Designing a nanobody against a DUF1036 protein

A tryptophan in a β-strand is the most distinctive residue of the site studied here, on a DUF1036 domain-containing protein from Alphaproteobacteria. The site also has loops carrying hydrophobic residues, an aspartate and a run of arginines.

Target sequence: MLGAALLSMLSPGKAHAEFTVCNQTLDVVNLAVGQKVDNADQTDGWWTIGGNQCVNVIREELTNRYIYLYATDVFGHAILNGSTEMCIDRRRFSIRGIEECWQRGHIAARFVEVDTLEQVRWTYFLTGNSP

Starting nanobody sequence: QGQLVESGGGLVQPGGSLRLSCADAGDSLSNDILAWYRQAPGKERELVARISPDRSADYADFVKGRFTISRDNAKSTLYLQMNSLKPEDTAMYYCARLDREEGGGFTVYWGQGTRVTVSA

Predicted complex (target, then binder):
Amino acid sequence: MLGAALLSMLSPGKAHAEFTVCNQTLDVVNLAVGQKVDNADQTDGWWTIGGNQCVNVIREELTNRYIYLYATDVFGHAILNGSTEMCIDRRRFSIRGIEECWQRGHIAARFVEVDTLEQVRWTYFLTGNSP
Amino acid sequence: QGQLVESGGGLVQPGGSLRLSCADAGDSLSNDILAWYRQAPGKERELVARISPDRSADYADFVKGRFTISRDNAKSTLYLQMNSLKPEDTAMYYCARLDREEGGGFTVYWGQGTRVTVSA
Repeated sequence: MLGAALLSMLSPGKAHAEFTVCNQTLDVVNLAVGQKVDNADQTDGWWTIGGNQCVNVIREELTNRYIYLYATDVFGHAILNGSTEMCIDRRRFSIRGIEECWQRGHIAARFVEVDTLEQVRWTYFLTGNSP
Repeated sequence: QGQLVESGGGLVQPGGSLRLSCADAGDSLSNDILAWYRQAPGKERELVARISPDRSADYADFVKGRFTISRDNAKSTLYLQMNSLKPEDTAMYYCARLDREEGGGFTVYWGQGTRVTVSA
């Protein structure tokens, strides 16, 4: 007597590659992220991160060794000490290219470079350092 | 649009109580994160308390259970009940509205402040 066993294909689980930013300060922060997309630099904003909360800003396997971060407090002051100039806007944005921010109607901001050491998963902790 | 307007500040003895209010004459505040900040003379402005649209609240450590933040969404009003006041609570108190309607970030709108003086 042969019983047919029906094997369901288990779908792959959730993606295990991600870039997470955790706010270890008391107050909310605004976050912008820079990375290469299709061989060009791109910046995206904004994520709001509550005090002692985390957000997943890249939900796919990390393919860039270097990720760039810019963050501001409620006073508009930069809270990361960055040296890489990239473009932002005051409201939600996705900007391709990092050259000539002002001429293109954008704001120039100094991003911190995060070296992920080619890991597919990274967590960055915001501690509220002054620039 | 409107301007955030604080009220309820004043002179009070140590151990006393005050209730601060904040309203916007032209806008609903029901979808915003609202907060109270304070600035004592010669110091930087600091968070006192924050309340989300769902009414979950966070407090600075120095509050130690003495203050309660609340919101009345029907009246578009933010409150701060301040009990057991101490001289170190003397400061200008500011209402803040964190506008999150732009897809994940925020813009902060500040009131002009109301003065609280706690003196023996």

Residues are numbered sequentially along each chain, not by an antibody scheme. Each trial changed the binder and was compared with the parent sequence, the best design up to that point. All structures and outcomes came from computation, and none was measured experimentally.

Trial 1. G105P+F106V, in CDR3, gave a predicted gain and became the parent sequence. The starting nanobody had no reliable placement on the target. Now P105 lay against target N30 and W46, while V106 rested on target V28 and T48 and hydrogen-bonded through its backbone to N30. Proline may have stiffened the loop, and valine may have fitted better than phenylalanine, but their effects were not separated.

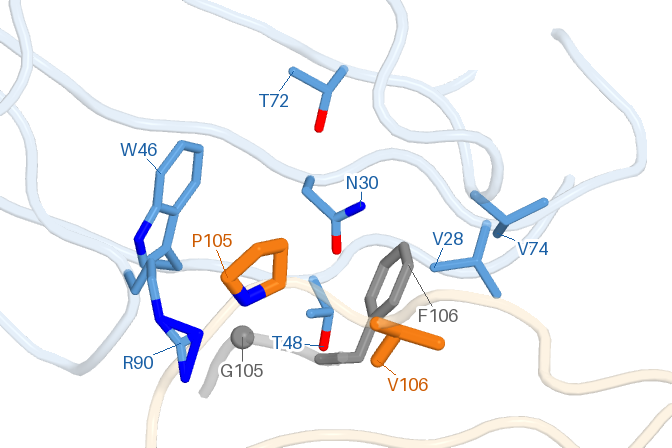
G105P+F106V, with old side chains in gray, new ones in orange, and target V28, N30, W46, T48, T72, V74 and R90 in blue. The close-ups each come from a single predicted structure, whose polar contacts are dashed; some don't hold up in repeat predictions, and the text doesn't count them.

Trial 2. With R100P+E101D, computed binding went far down, and the pair was discarded. In the parent's CDR3, R100 had grazed target W46 and T48, and E101 had formed salt bridges with target R90 and R91. The variant could not be placed with confidence. Proline restricts the backbone and aspartate has less reach than glutamate, so either could have contributed.

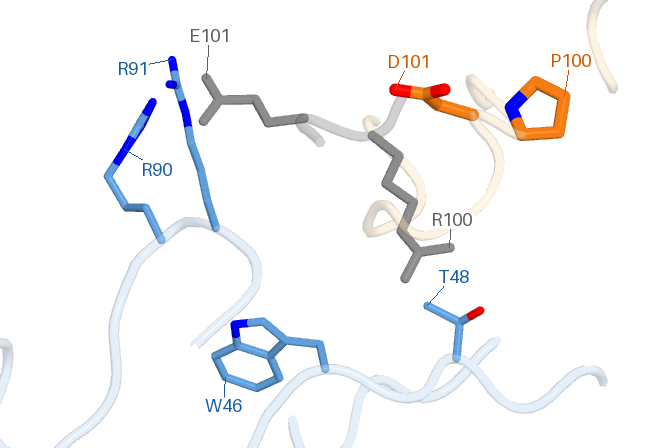
R100P+E101D laid onto the parent's pose, with target W46, T48, R90 and R91.

Trial 3. G104N+P105A made the modelled interaction much weaker and was dropped. Binder G104 had lightly touched target W46, T48 and R90 to R92, next to the proline's contact with N30 and W46. No dependable pose remained, perhaps because the loop had lost both glycine's freedom to turn and proline's ring.

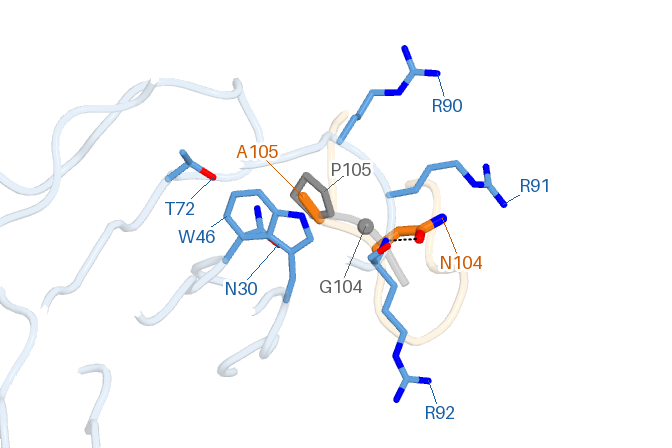
G104N+P105A with target N30, W46, T72, R90, R91 and R92.

Trial 4. L98P+P105A brought a large predicted loss and was set aside. L98, in CDR3, had only brushed target V28, whereas P105 had sat against target N30 and W46. The variant's placement was uncertain. Sharing P105A with the previous trial cast suspicion on that change, although a proline at 98 could also have distorted the loop.

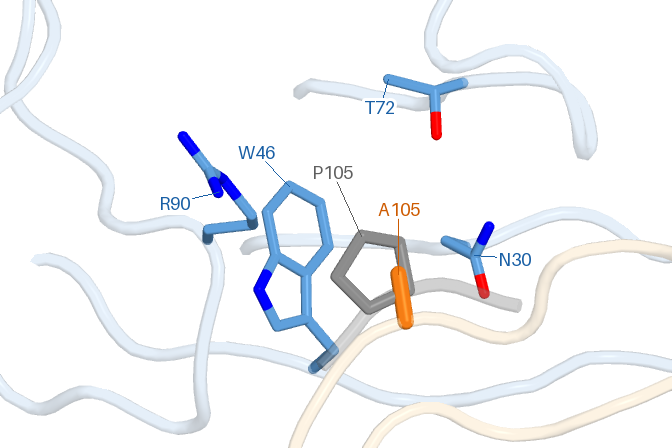
P105A with target N30, W46, T72 and R90.

Trial 5. G104D alone lowered computed binding, so the parent stayed. Unlike the lightly touching glycine, aspartate packed against target R91 and hydrogen-bonded to the backbone of R92, and binder P105 reached target R90. However, binder E102 lost its backbone hydrogen bond with R92, and binder T107 came off target V74. The local gains apparently did not repay the losses along the loop.

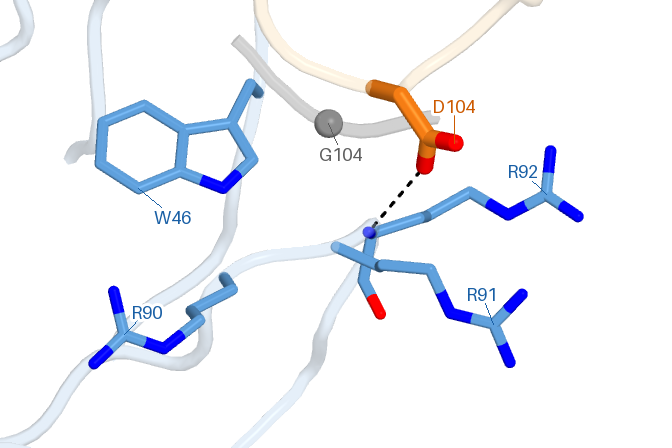
G104D with target W46, R90, R91 and R92.

Trial 6. E101D+V106T left the modelled interaction essentially unchanged and was not adopted. The shorter acid kept the salt bridge to target R91 but lost the one to R90. Threonine, shaped much like valine, preserved the contact with target V28 and the backbone bond to N30, and replaced packing against T48 with a hydrogen bond. The changes were either both tolerated or offset each other.

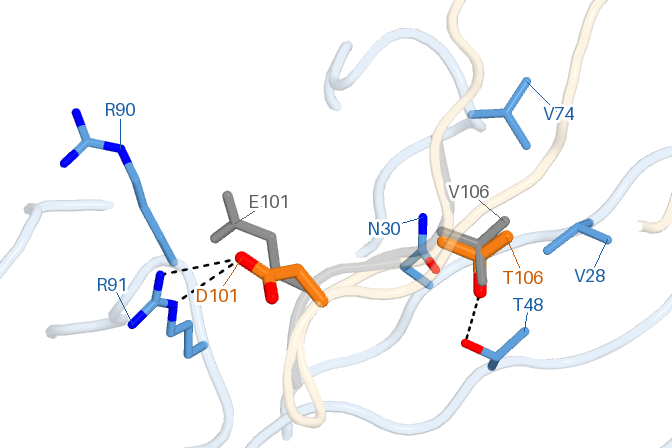
E101D+V106T with target V28, N30, T48, V74, R90 and R91.

Trial 7. R100K+E102V produced a predicted loss and was not kept. Lysine gave up the arginine's faint contact with target W46 and T48, and valine lacked the backbone hydrogen bond that E102 had made with target R92. Because that bond did not involve the side chain, its loss suggested a shift in the loop.

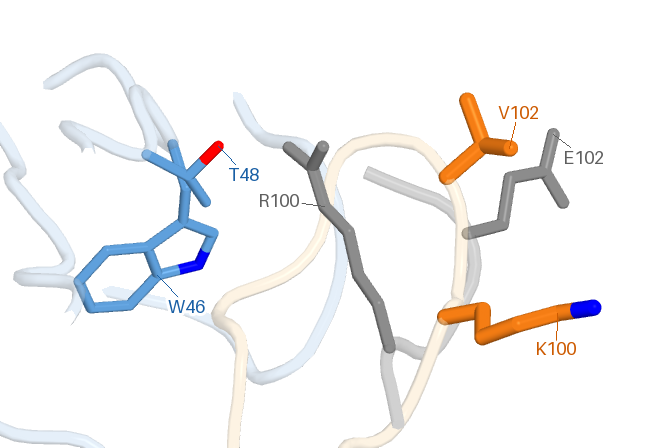
R100K+E102V with target W46 and T48.

Trial 8. R100P by itself weakened the modelled interaction greatly and was rejected. Arginine had made only glancing contact with target W46 and T48, yet the variant had no reliable pose, which pointed to backbone strain from proline. This change was enough to account for the result of trial 2.

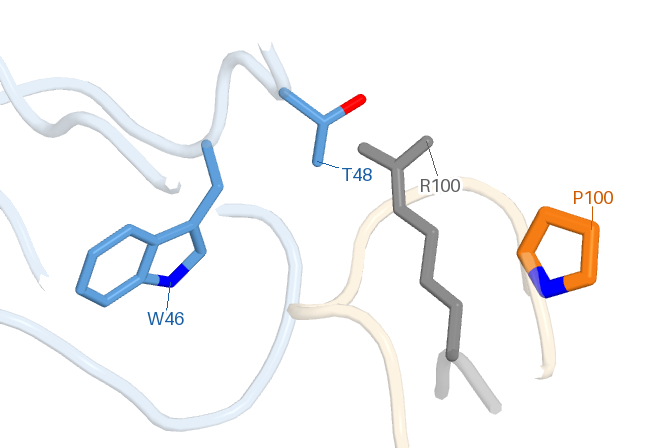
R100P laid onto the parent's pose, with target W46 and T48.

Trial 9. After G103F+G104D, computed binding fell steeply, and the parent was retained. Binder G103 had made backbone-to-backbone hydrogen bonds with target W46 and R92, and the variant could not be positioned reliably. Since G104D alone had cost less, phenylalanine probably obstructed a close approach that glycine allowed.

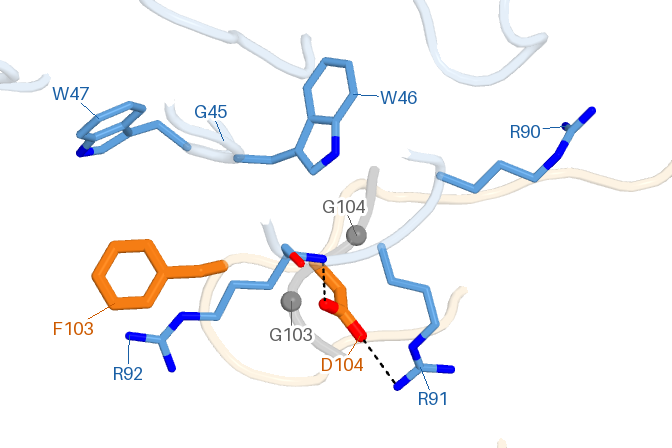
G103F+G104D with target G45, W46, W47, R90, R91 and R92.

Trial 10. I33M+D58I strengthened the modelled interaction, and both changes were carried forward. Position 33, in CDR1, had no consistent target contact before or after. In CDR2, D58 had none either, but isoleucine just reached target L26. A nonpolar side chain plausibly suited that leucine better, though so light a contact did not fully explain the result.

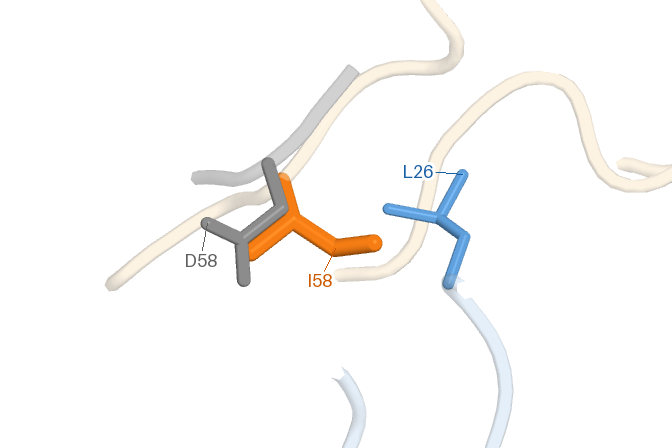
D58I with target L26.

Trial 11. E101K+P105A led to a large predicted loss and was discarded. In the parent, E101 had paired with target R91, and P105 had lain against target N30 and W46. The variant had no trustworthy placement. Lysine would be expected to repel the arginine, but that effect could not be separated from removal of the proline.

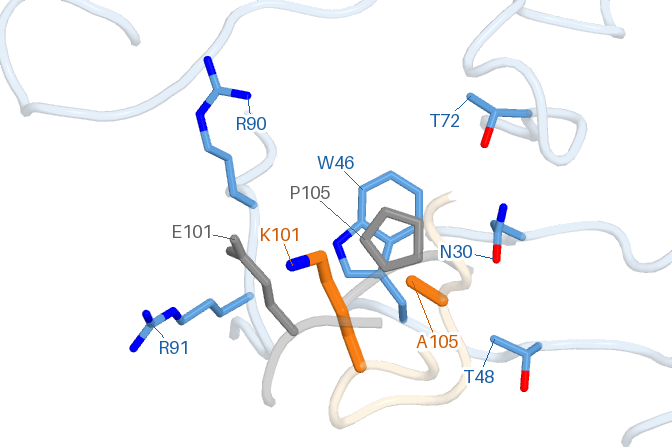
E101K+P105A laid onto the parent's pose, with target N30, W46, T48, T72, R90 and R91.

Trial 12. With R100L+G104D, computed binding went up, giving a new parent sequence. Leucine grazed target V28 and T48, where arginine had grazed W46 and T48. D104 again packed against target R91 and bonded to the R92 backbone, but now also formed a salt bridge with R91. Binder P105 gained contact with target R90, and V106 moved from target T48 to V74, while the backbone bonds from binder E102 to R92 and V108 to V74 were lost. Removing a positive charge near the target's arginines may have let the aspartate pay off, although the parent had also changed since trial 5.

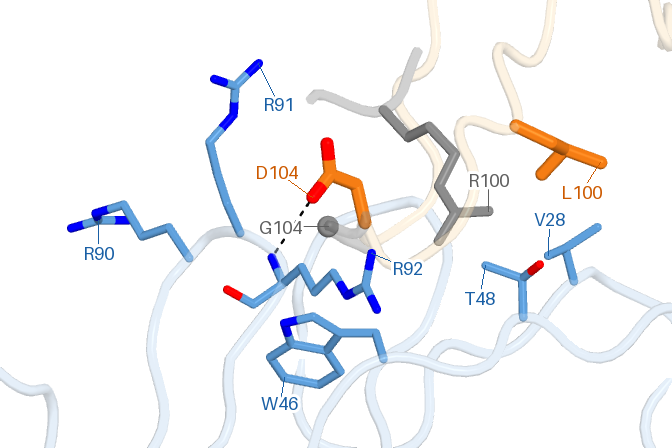
R100L+G104D with target V28, W46, T48, R90, R91 and R92.

Trial 13. L100F yielded a predicted gain and entered the parent sequence. Leucine had scarcely reached target V28 and T48, whereas phenylalanine packed against both. The larger, flat side chain presumably covered nonpolar surface that leucine had left open.

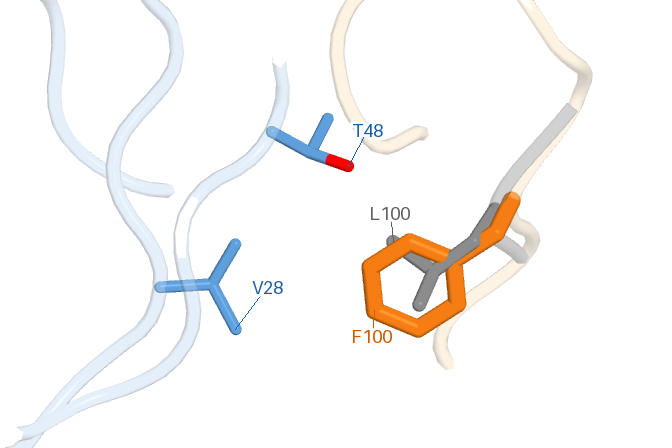
L100F with target V28 and T48.

Trial 14. P105E made the modelled interaction far weaker and was dropped. Glutamate kept the proline's contacts with target N30 and W46 and added a hydrogen bond to T72, and binder L98 settled against target V28. However, position 105 lost its packing against target R90, and binder V106 left target V74. The new contacts seemingly could not replace the fit and rigidity of the ring.

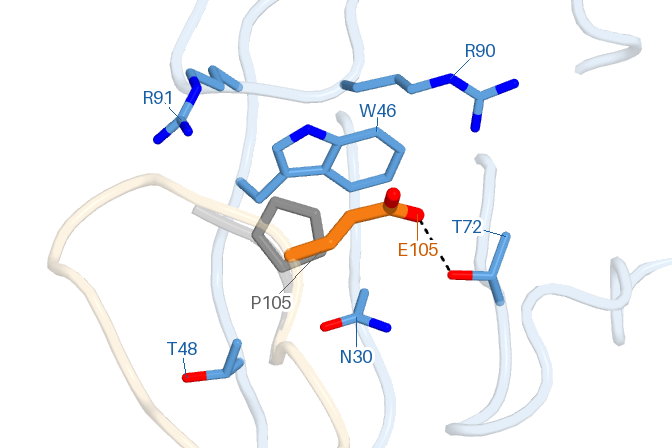
P105E with target N30, W46, T48, T72, R90 and R91.

Trial 15. P105W sent computed binding sharply down and was rejected. Proline had nestled against target N30, W46 and R90, but tryptophan gave no dependable pose. The indole was probably too large for that space, and it could not constrain the backbone as proline did.

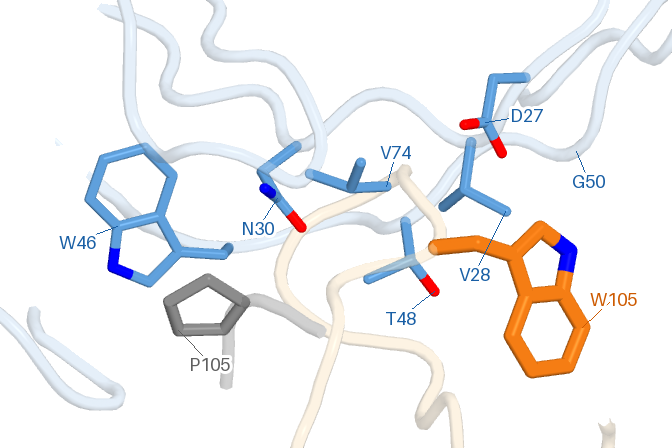
P105W laid onto the parent's pose, with target D27, V28, N30, W46, T48, G50 and V74.

Trial 16. R50W+P105F caused a large predicted loss, leaving the parent in place. The changes removed the CDR2 arginine that had formed a salt bridge with target D27 and the proline that had met target N30, W46 and R90. The variant could not be placed reliably, and either aromatic substitution might have been responsible.

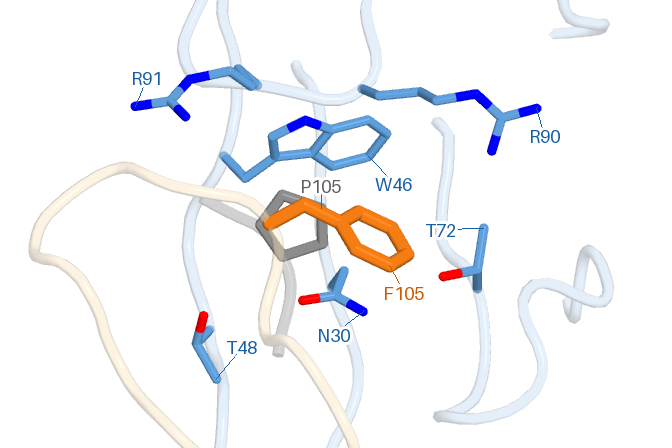
P105F with target N30, W46, T48, T72, R90 and R91.

The best design was that of trial 13, carrying I33M+D58I+R100F+G104D+G105P+F106V. Its modelled interaction was far stronger than that of the starting nanobody, and its interface was predicted with confidence.

Final sequence: QGQLVESGGGLVQPGGSLRLSCADAGDSLSNDMLAWYRQAPGKERELVARISPDRSAIYADFVKGRFTISRDNAKSTLYLQMNSLKPEDTAMYYCARLDFEEGDPVTVYWGQGTRVTVSA

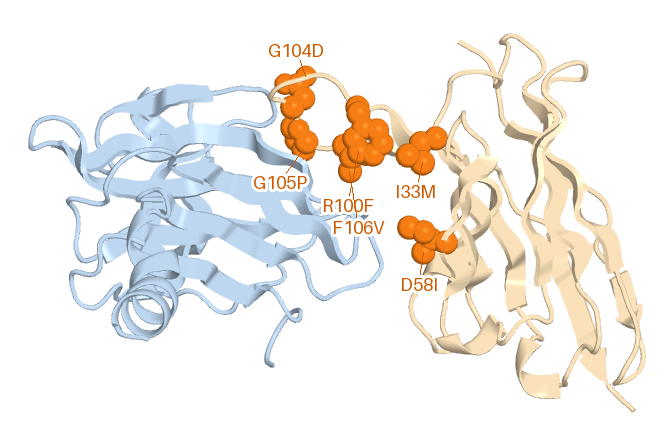
The final complex, with the target in pale blue, the binder in pale orange and side chains that differ from the start as orange spheres.

The predictions favor a binder whose CDR3 fits closely around target W46. That means glycine at 103 for backbone pairing with the tryptophan, and proline at 105 against target N30, W46 and R90. They favor phenylalanine at 100 over target V28 and T48, and a small branched residue such as valine at 106, against target V28 and V74. Aspartate at 104 can engage target R91 and R92, but it gave a predicted gain only when introduced with R100L.

Beyond that stretch, the model favors nonpolar partners for the target's hydrophobic loops: binder L47 and I58 for target L26, binder Y37 and V108 for target V74, and binder Y37 and W110, joined by R45, for target F75. Binder Y37 and R50 supply a hydrogen bond and a salt bridge to target D27. Most of these positions were never varied. The predictions argue against proline at 100 and against replacing P105, and, less certainly because the changes were paired, against bulk at 103 or a positive charge at 101 facing the target's arginines.